# Shaping a nanobody against a UBP-type zinc finger

The target, a UBP-type zinc finger domain-containing protein from the Terrabacteria group: MPELLEVSEEQARAAYEKGCEECIKIGGQWVHLRMCLVCGKIGCCDSSPMTHATKHFQETSHAFERSLEPGETWKWNYETEEFLE

The starting nanobody: QVQLQESGGGLVQPGSSLRLSCAASGFTDDDYEDHWVRQAPGKGPEWVSIIVWYRGIINYATSVKGRFSISRDNPSKTLYLQMNSLRPEDSAVYYCARAKSHYPGLYNLEFYDYRGQGTQVTVSS

The predicted pose of the binder on its target:
């Protein structure tokens, strides 16, 4: 398992307020936010119009993400399609 | 106790339209995201559409975009799916589902907080 970013609650809240980086560039909307645990990229979930978090995995092979939604701490492995922790 | 109930399914010919309804009762909060998910015989579930009424966000699976329309009557909390230009591959049991969080794997019905029993849509010549 690659070394994953350690994300504090303060960092998660700050990231949540920034929004999906790629959606912002195009003036798009997201439903839920994710953060890549390999590089910190903030993307949007699969029910969002642009699915940027999944595209990030497909483009970089960074397989690990966490939810940024308030109160959520789950992490996901795109390669195994399983939750961590 | 909370419930979701789908209705409006049936047997129709290709090219037809159907309108599905999902009645919600017993919910005390209203910050859920509303989804339609469908499952054809012998296949896994397929996510169809989402509406986040309090944010004005709507999205569709690529397979139904331009043919299906999701809407919600907010006072009654009734969710709708207008299905136009129906094809045989749209045949499935259609479920409405609610979530405050939806995990990756939108196809997994176990990841929604609530779902109904489903309504059957069959498109056959």
């Amino acid at each position: 398992m690659p070394e994953l970013l350690e994300v504090s609650e303060e960092q998660a809240r700050a990231a949540y307020e920034k929004g999906c980086e790629e959606c912002i560039k195009i003036g798009g909307q997201w439903v839920h936010l994710r953060m890549c645990l390999v590089c910190g990229k903030i993307g949007c979930c699969d029910s969002s119009p642009m699915t940027h978090a999944t595209k990030h995995f497909q483009e970089t092979s960074h397989a690990f993400e966490r939810s940024l939604e308030p109160g959520e701490t789950w992490k996901w492995n795109y390669e195994t399609e399983e939750f961590l922790e | 106790q909370v419930q979701l109930q789908e209705s409006g399914g049936g047997l129709v010919q290709p090219g037809s339209s159907l309108r599905l309804s999902c009645a919600a009762s017993g919910f005390t909060d209203d910050d859920y995201e509303d989804h339609w998910v469908r499952q054809a015989p012998g296949k896994g579930p397929e996510w169809v559409s989402i509406i986040v009424w309090y944010r004005g966000i709507i999205n569709y699976a690529t397979s139904v975009k331009g043919r299906f329309s999701i809407s919600r009557d907010n006072p009654s909390k009734t969710l709708y799916l207008q299905m136009n230009s129906l094809r045989p591959e749209d045949s499935a049991v259609y479920y409405c589902a609610r979530a405050k969080s939806h995990y990756p794997g939108l196809y997994n019905l176990e990841f929604y907080d609530y779902r109904g029993q489903g309504t059957q849509v069959t498109v056959s010549s």

The site combines target loops, including Trp30 to His32, Asp46 to Pro49, Glu72 and Trp74, with strands bearing Arg34, Glu65, Trp76, Glu81 and Phe83. The binder meets it mainly through its CDR2 and CDR3 loops. Residues are numbered sequentially along each chain.

Every structure and outcome here is computed rather than measured. Each candidate makes one change to the baseline, the best design so far.

## 1. Leu106→Val

Is Leu106→Val, in CDR3, deleterious to binding? Yes, it is predicted to be. Leucine rests against the target's Asp46 and Ser47, while the valine candidate cannot be placed reliably on the target. The shorter side chain may fail to reach that loop.

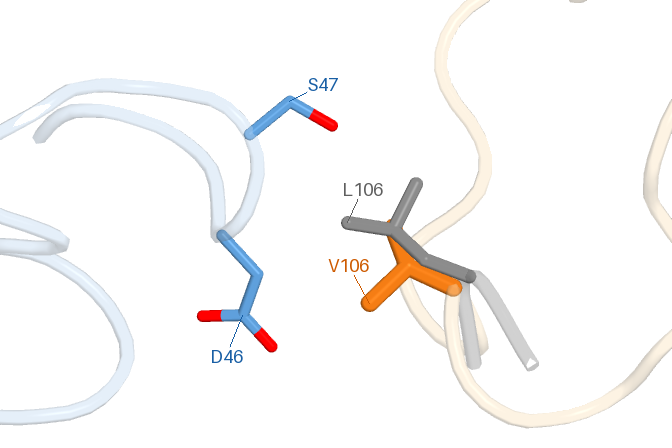
Leu106→Val beside target Asp46 and Ser47, with the old side chain gray, the new one orange and target residues blue. The close-ups each come from a single predicted structure, whose polar contacts are dashed; a bond that most other predictions lack is treated as absent in the text.

## 2. His102→Ser

If we swap in His102→Ser in CDR3, does the binder hold on any differently? Yes, its predicted hold improves, and this becomes the baseline. Serine keeps histidine's contacts with the target: packing against His32, a backbone hydrogen bond to Arg34 and a hydrogen bond to Ser47. The binder's Ile57 also gains contact with target Val31, so a smaller residue may let the surfaces settle closer.

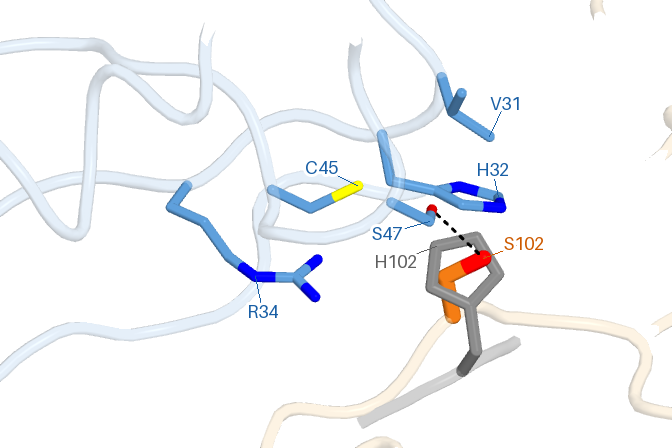
His102→Ser among target Val31, His32, Arg34 and Ser47.

## 3. Val52→Ile

True or false: Val52→Ile, in CDR2, would outperform the baseline. True, by a wide predicted margin, so we carry it forward. Valine grazes target Val31, and isoleucine brushes His32 as well, while the binder's Arg55 loses its hydrogen bond to target Trp30 and its packing against Val31. The extra carbon may fill a gap, though such light contacts hardly explain so large a gain.

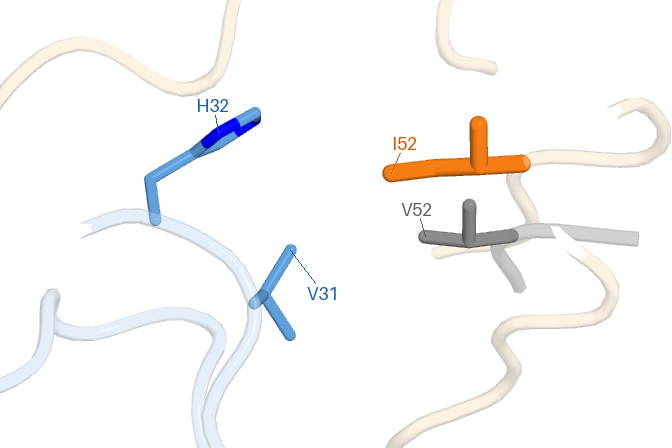
Val52→Ile near target Val31 and His32.

## 4. Ile57→Met

How does Ile57→Met, in CDR2, look for binding? Poor; predicted binding deteriorates. Both side chains lie against target Val31, so the contacts leave the loss unexplained. Flexible methionine may simply cost more to hold still.

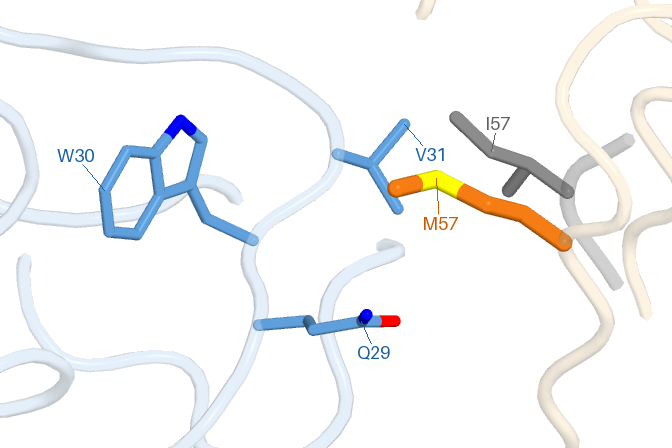
Ile57→Met beside target Gln29, Trp30 and Val31.

## 5. Tyr107→Pro

Does Tyr107→Pro, in CDR3, harm binding? No, it is predicted to be neutral, and the baseline stays. Tyrosine's hydrogen bond to target Glu81 disappears, and proline finds no lasting partner. Meanwhile, the binder's Ser101 releases target Glu72, and Ser102 shifts from target Ser47 toward His32, Arg34 and Glu72. Either the Glu81 bond matters little or this rearrangement compensates.

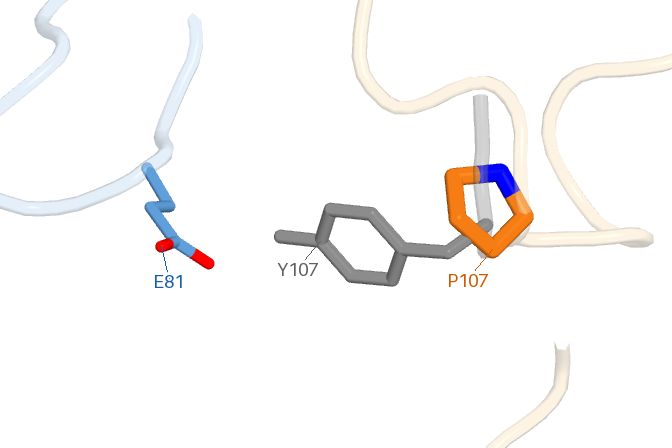
Tyr107→Pro with target Glu81.

## 6. Ser102→Lys

With Ser102→Lys, does the binder grip the target any differently? Yes, its modelled grip is far worse. Serine hydrogen-bonds to target Arg34 and Ser47, whereas lysine yields no dependable bound arrangement. A long, positive side chain probably fits badly so near Arg34.

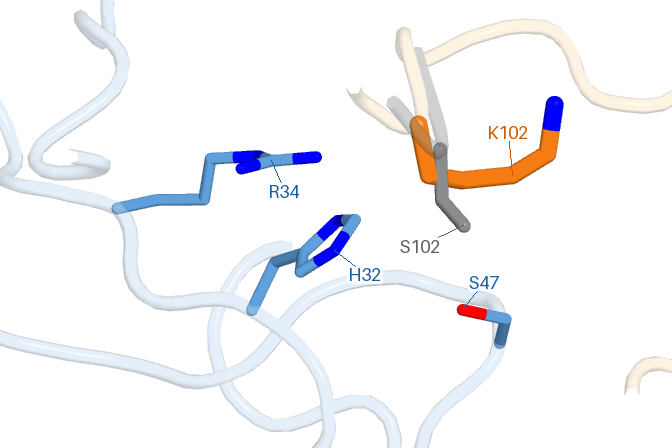
Ser102→Lys near target His32, Arg34 and Ser47.

## 7. Pro104→Ile

True or false: Pro104→Ile, in CDR3, would beat the baseline. False, it is expected to fall far short. Proline nestles against the target's aromatic Trp74, Trp76 and Phe83; isoleucine leaves them and only skims Ser47. The binder's Leu106 and Ser102 both lose target Ser47, with Ser102 turning toward His32, Arg34 and Glu72. Proline's ring may both fit the aromatic patch and set the loop's shape.

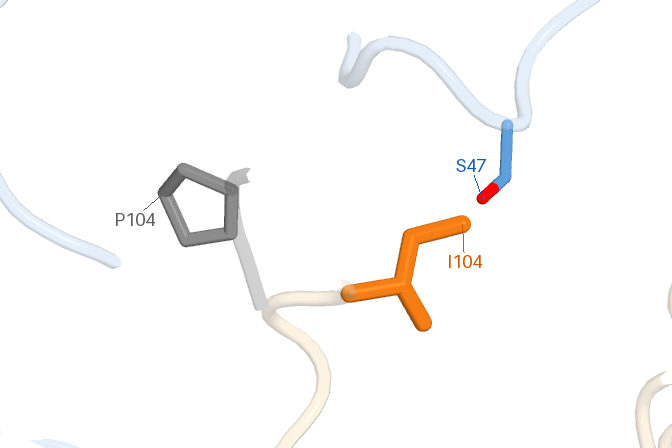
Pro104→Ile near target Ser47, with the old binder laid onto the new pose.

## 8. Ser102→Arg

What is the outlook for Ser102→Arg? Very poor; computed binding deteriorates sharply. In place of serine's bonds to target Arg34 and Ser47, we get no trustworthy complex. As with lysine, bulk is a likely cause, perhaps compounded by repulsion from Arg34.

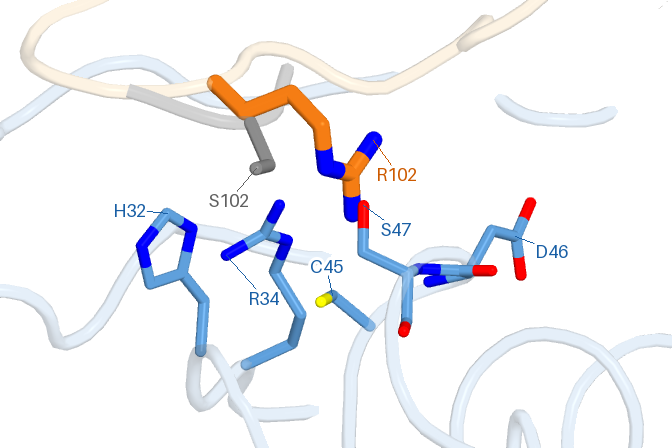
Ser102→Arg among target His32, Arg34, Asp46 and Ser47.

## 9. Pro104→Leu

Is Pro104→Leu deleterious? Yes, severely so in the prediction. Leucine gives up the target's aromatic patch for a glancing contact with Arg34. The binder's Ser102 shifts as before, Glu33 stops packing against target His32, and Ser101 loses target Glu72. Hydrophobicity alone seems no substitute for proline's shape.

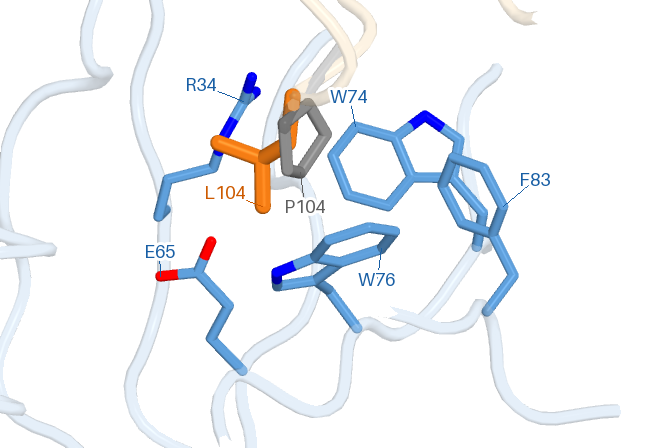
Pro104→Leu with target Arg34, Trp74, Trp76 and Phe83.

## 10. Ser101→Asn

If we put Ser101→Asn into CDR3, does the hold change? Yes, the binder is predicted to hold on far better, making this the baseline. Serine's hydrogen bond to target Glu72 dwindles to a light touch, and the binder's Glu33 stops packing against target His32. Next door, Ser102 trades target Ser47 for packing against His32 and new hydrogen bonds to Arg34 and Glu72.

Asparagine may favor a loop shape that supports this network. However, a similar shift accompanies Tyr107→Pro, Pro104→Ile and Pro104→Leu without any gain, so it cannot be the whole explanation.

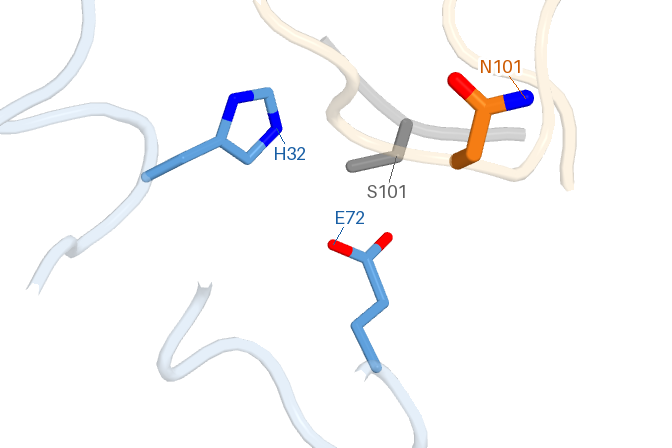
Ser101→Asn near target His32 and Glu72.

## 11. Tyr103→Met

True or false: Tyr103→Met, in CDR3, would outdo the baseline. False, the two roughly tie in predicted binding, and tyrosine stays. Its packing against target Trp74 and Phe83 gives way to a backbone hydrogen bond to Arg34. The binder's Ser102 moves a backbone bond from target Arg34 to Trp74, and Asn101 settles against target Glu72. These contacts may offset the lost ring.

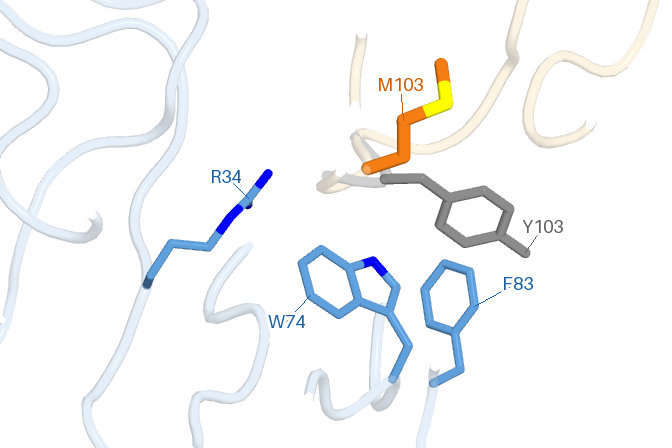
Tyr103→Met beside target Arg34, Trp74 and Phe83.

## 12. Ile52→Tyr

How does Ile52→Tyr look? Unfavorable, with weaker expected binding. Isoleucine lightly touches target Val31 and His32, but tyrosine keeps no consistent contact, although the binder's Glu33 regains its packing against His32. With valine also behind isoleucine, this position seems to suit an aliphatic side chain of intermediate size.

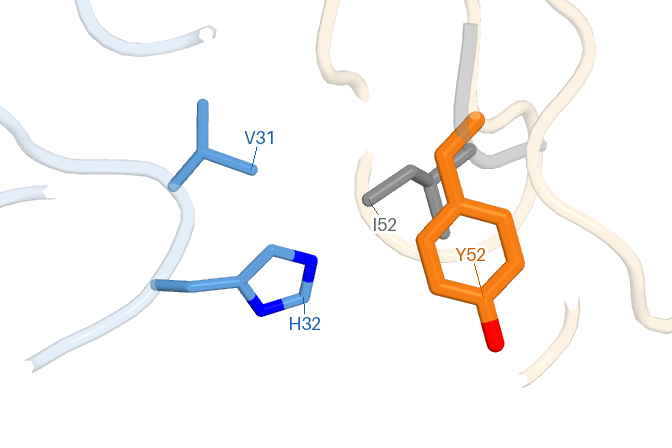
Ile52→Tyr near target Val31 and His32.

## 13. Ser102→Gln

Is Ser102→Gln damaging? Yes, the predicted damage is large. Glutamine keeps the packing against target His32 and the backbone bond to Arg34. It bonds to target Ser47 but loses serine's side-chain bond to Arg34 and its bonds to Glu72, against which the binder's Asn101 now packs. Even an uncharged side chain appears too long for serine's network.

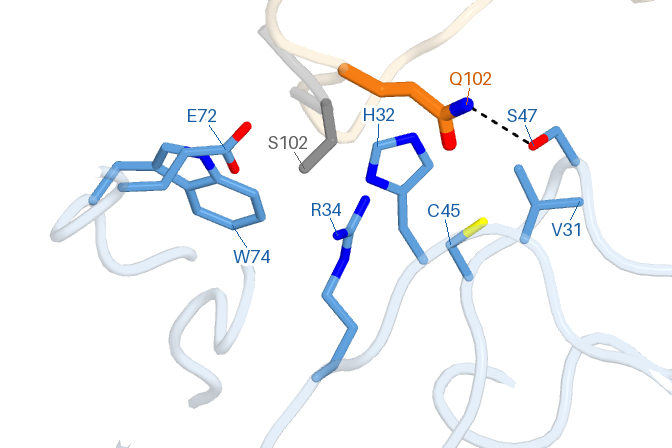
Ser102→Gln among target His32, Arg34, Ser47 and Glu72.

## 14. Ser102→Asp

Does swapping in Ser102→Asp alter the hold? Yes, the modelled hold weakens greatly. We might expect a salt bridge to target Arg34, but aspartate behaves like glutamine, keeping only the backbone bond there and exchanging Glu72 for Ser47. Glu72 may repel it, yet positive, neutral and negative replacements all trail serine, which points to size.

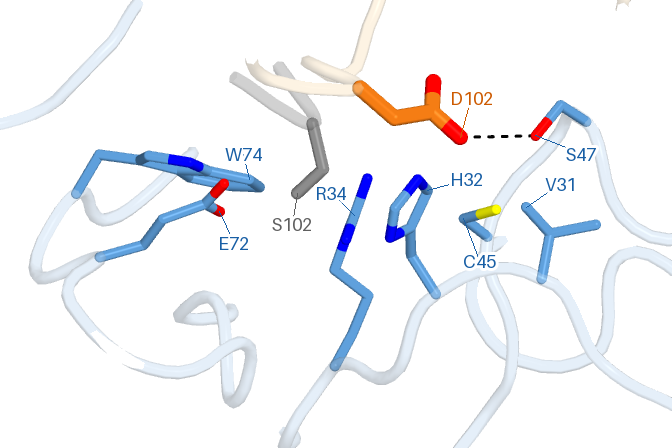
Ser102→Asp among target His32, Arg34, Ser47 and Glu72.

## 15. Phe111→Tyr

True or false: Phe111→Tyr, in CDR3, would bind better than the baseline. False, they are predicted to be about level, so phenylalanine remains. Either ring lies against target Trp76 and Phe83, and the added hydroxyl finds no partner on the target.

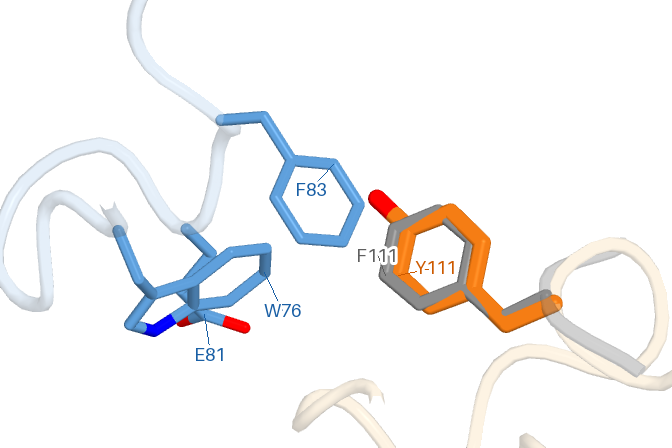
Phe111→Tyr beside target Trp76, Glu81 and Phe83.

## 16. Pro104→Asn

What are the prospects for Pro104→Asn? Poor; computed binding declines. Asparagine retains target Trp74 and Trp76 and adds hydrogen bonds to Arg34 and Glu65, but loses Phe83. Elsewhere in the binder, Asn101 gains packing against target Glu72 and Asn59 loses its bond to target Ser48. The new polar contacts apparently do not repay the loss of proline's fit.

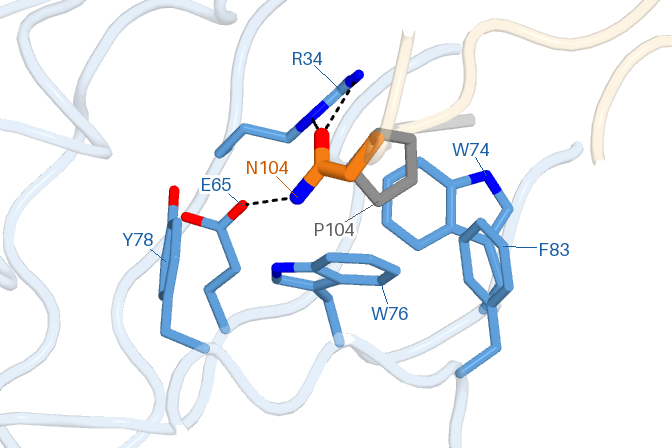
Pro104→Asn with target Arg34, Glu65, Trp74, Trp76 and Phe83.

## 17. Ser102→Arg

Is Ser102→Arg deleterious now that the binder carries Asn101? Yes, predicted binding is again far worse. Serine links target His32, Arg34 and Glu72, while arginine leaves the binder without a convincing placement. The new neighbor seems to make no extra room.

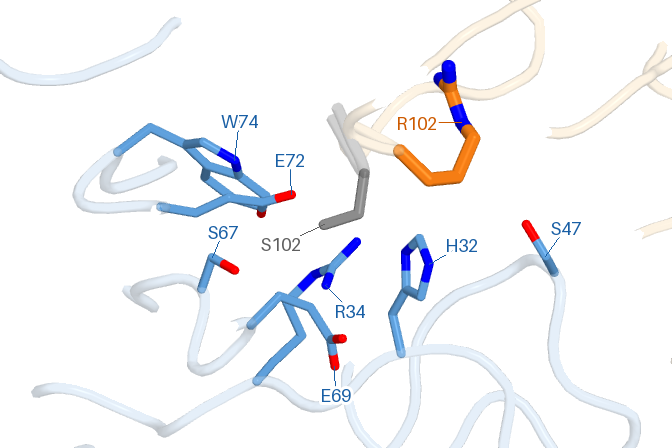
Ser102→Arg among target His32, Arg34, Glu69 and Glu72.

## 18. Leu106→Thr

If we substitute Leu106→Thr, does the binder hold on differently? Yes, it is expected to hold less well. Leucine's packing against target Asp46 and Ser47 shrinks to a faint contact with Ser47, though the binder's Glu33 packs against target His32 again. Threonine, like valine, is short and branches near the backbone, suggesting that leucine's reach matters.

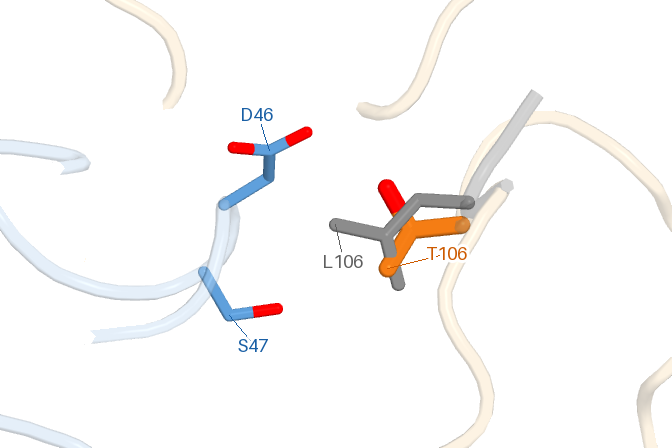
Leu106→Thr beside target Asp46 and Ser47.

## 19. Asn59→Met

True or false: Asn59→Met, in CDR2, would outperform the baseline. False, it is predicted to underperform. Methionine keeps contact with target Pro49 and adds Gln29 and Val31, but forfeits asparagine's hydrogen bonds to the backbone of Ser47 and Ser48. The binder's Ile50 also loses target Ser47. This stretch of backbone seems to prefer a polar partner.

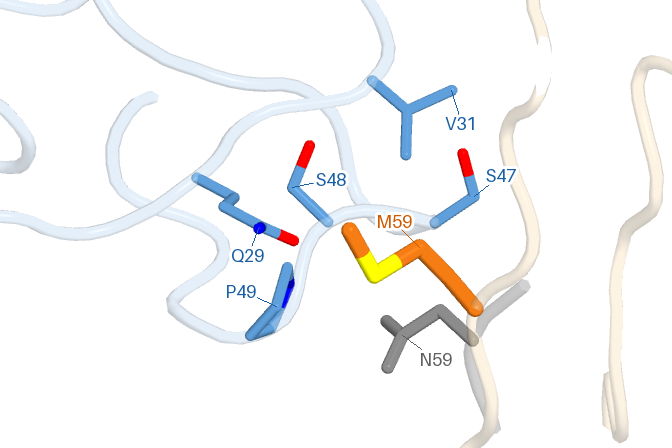
Asn59→Met with target Gln29, Val31, Ser47, Ser48 and Pro49.

## What does this target want?

The best design overall: QVQLQESGGGLVQPGSSLRLSCAASGFTDDDYEDHWVRQAPGKGPEWVSIIIWYRGIINYATSVKGRFSISRDNPSKTLYLQMNSLRPEDSAVYYCARAKNSYPGLYNLEFYDYRGQGTQVTVSS

It carries Val52→Ile/Ser101→Asn/His102→Ser, has a confidently modelled interface, and is predicted to bind far better than the start.

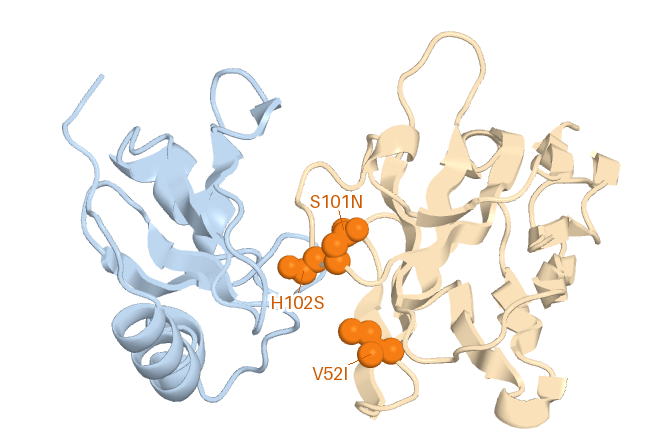
The final complex, with the target pale blue, the binder pale orange and the changed side chains as orange spheres.

In CDR3, the predictions favor a small serine at 102, bonding to target Arg34 and Glu72, with asparagine beside it at 101. They favor proline at 104 against target Trp74, Trp76 and Phe83, and leucine at 106 reaching Asp46 and Ser47. In CDR2, they favor isoleucines at 52 and 57 near target Val31, and asparagine at 59 to bond with the target's backbone.

Binder positions 103, 107 and 111 each tolerate the one replacement tried. The changes to avoid, on these predictions, are a larger residue at 102 whatever its charge, replacing proline at 104 (especially with a bulky aliphatic residue), shortening 106, tyrosine at 52, and methionine at 57 or 59.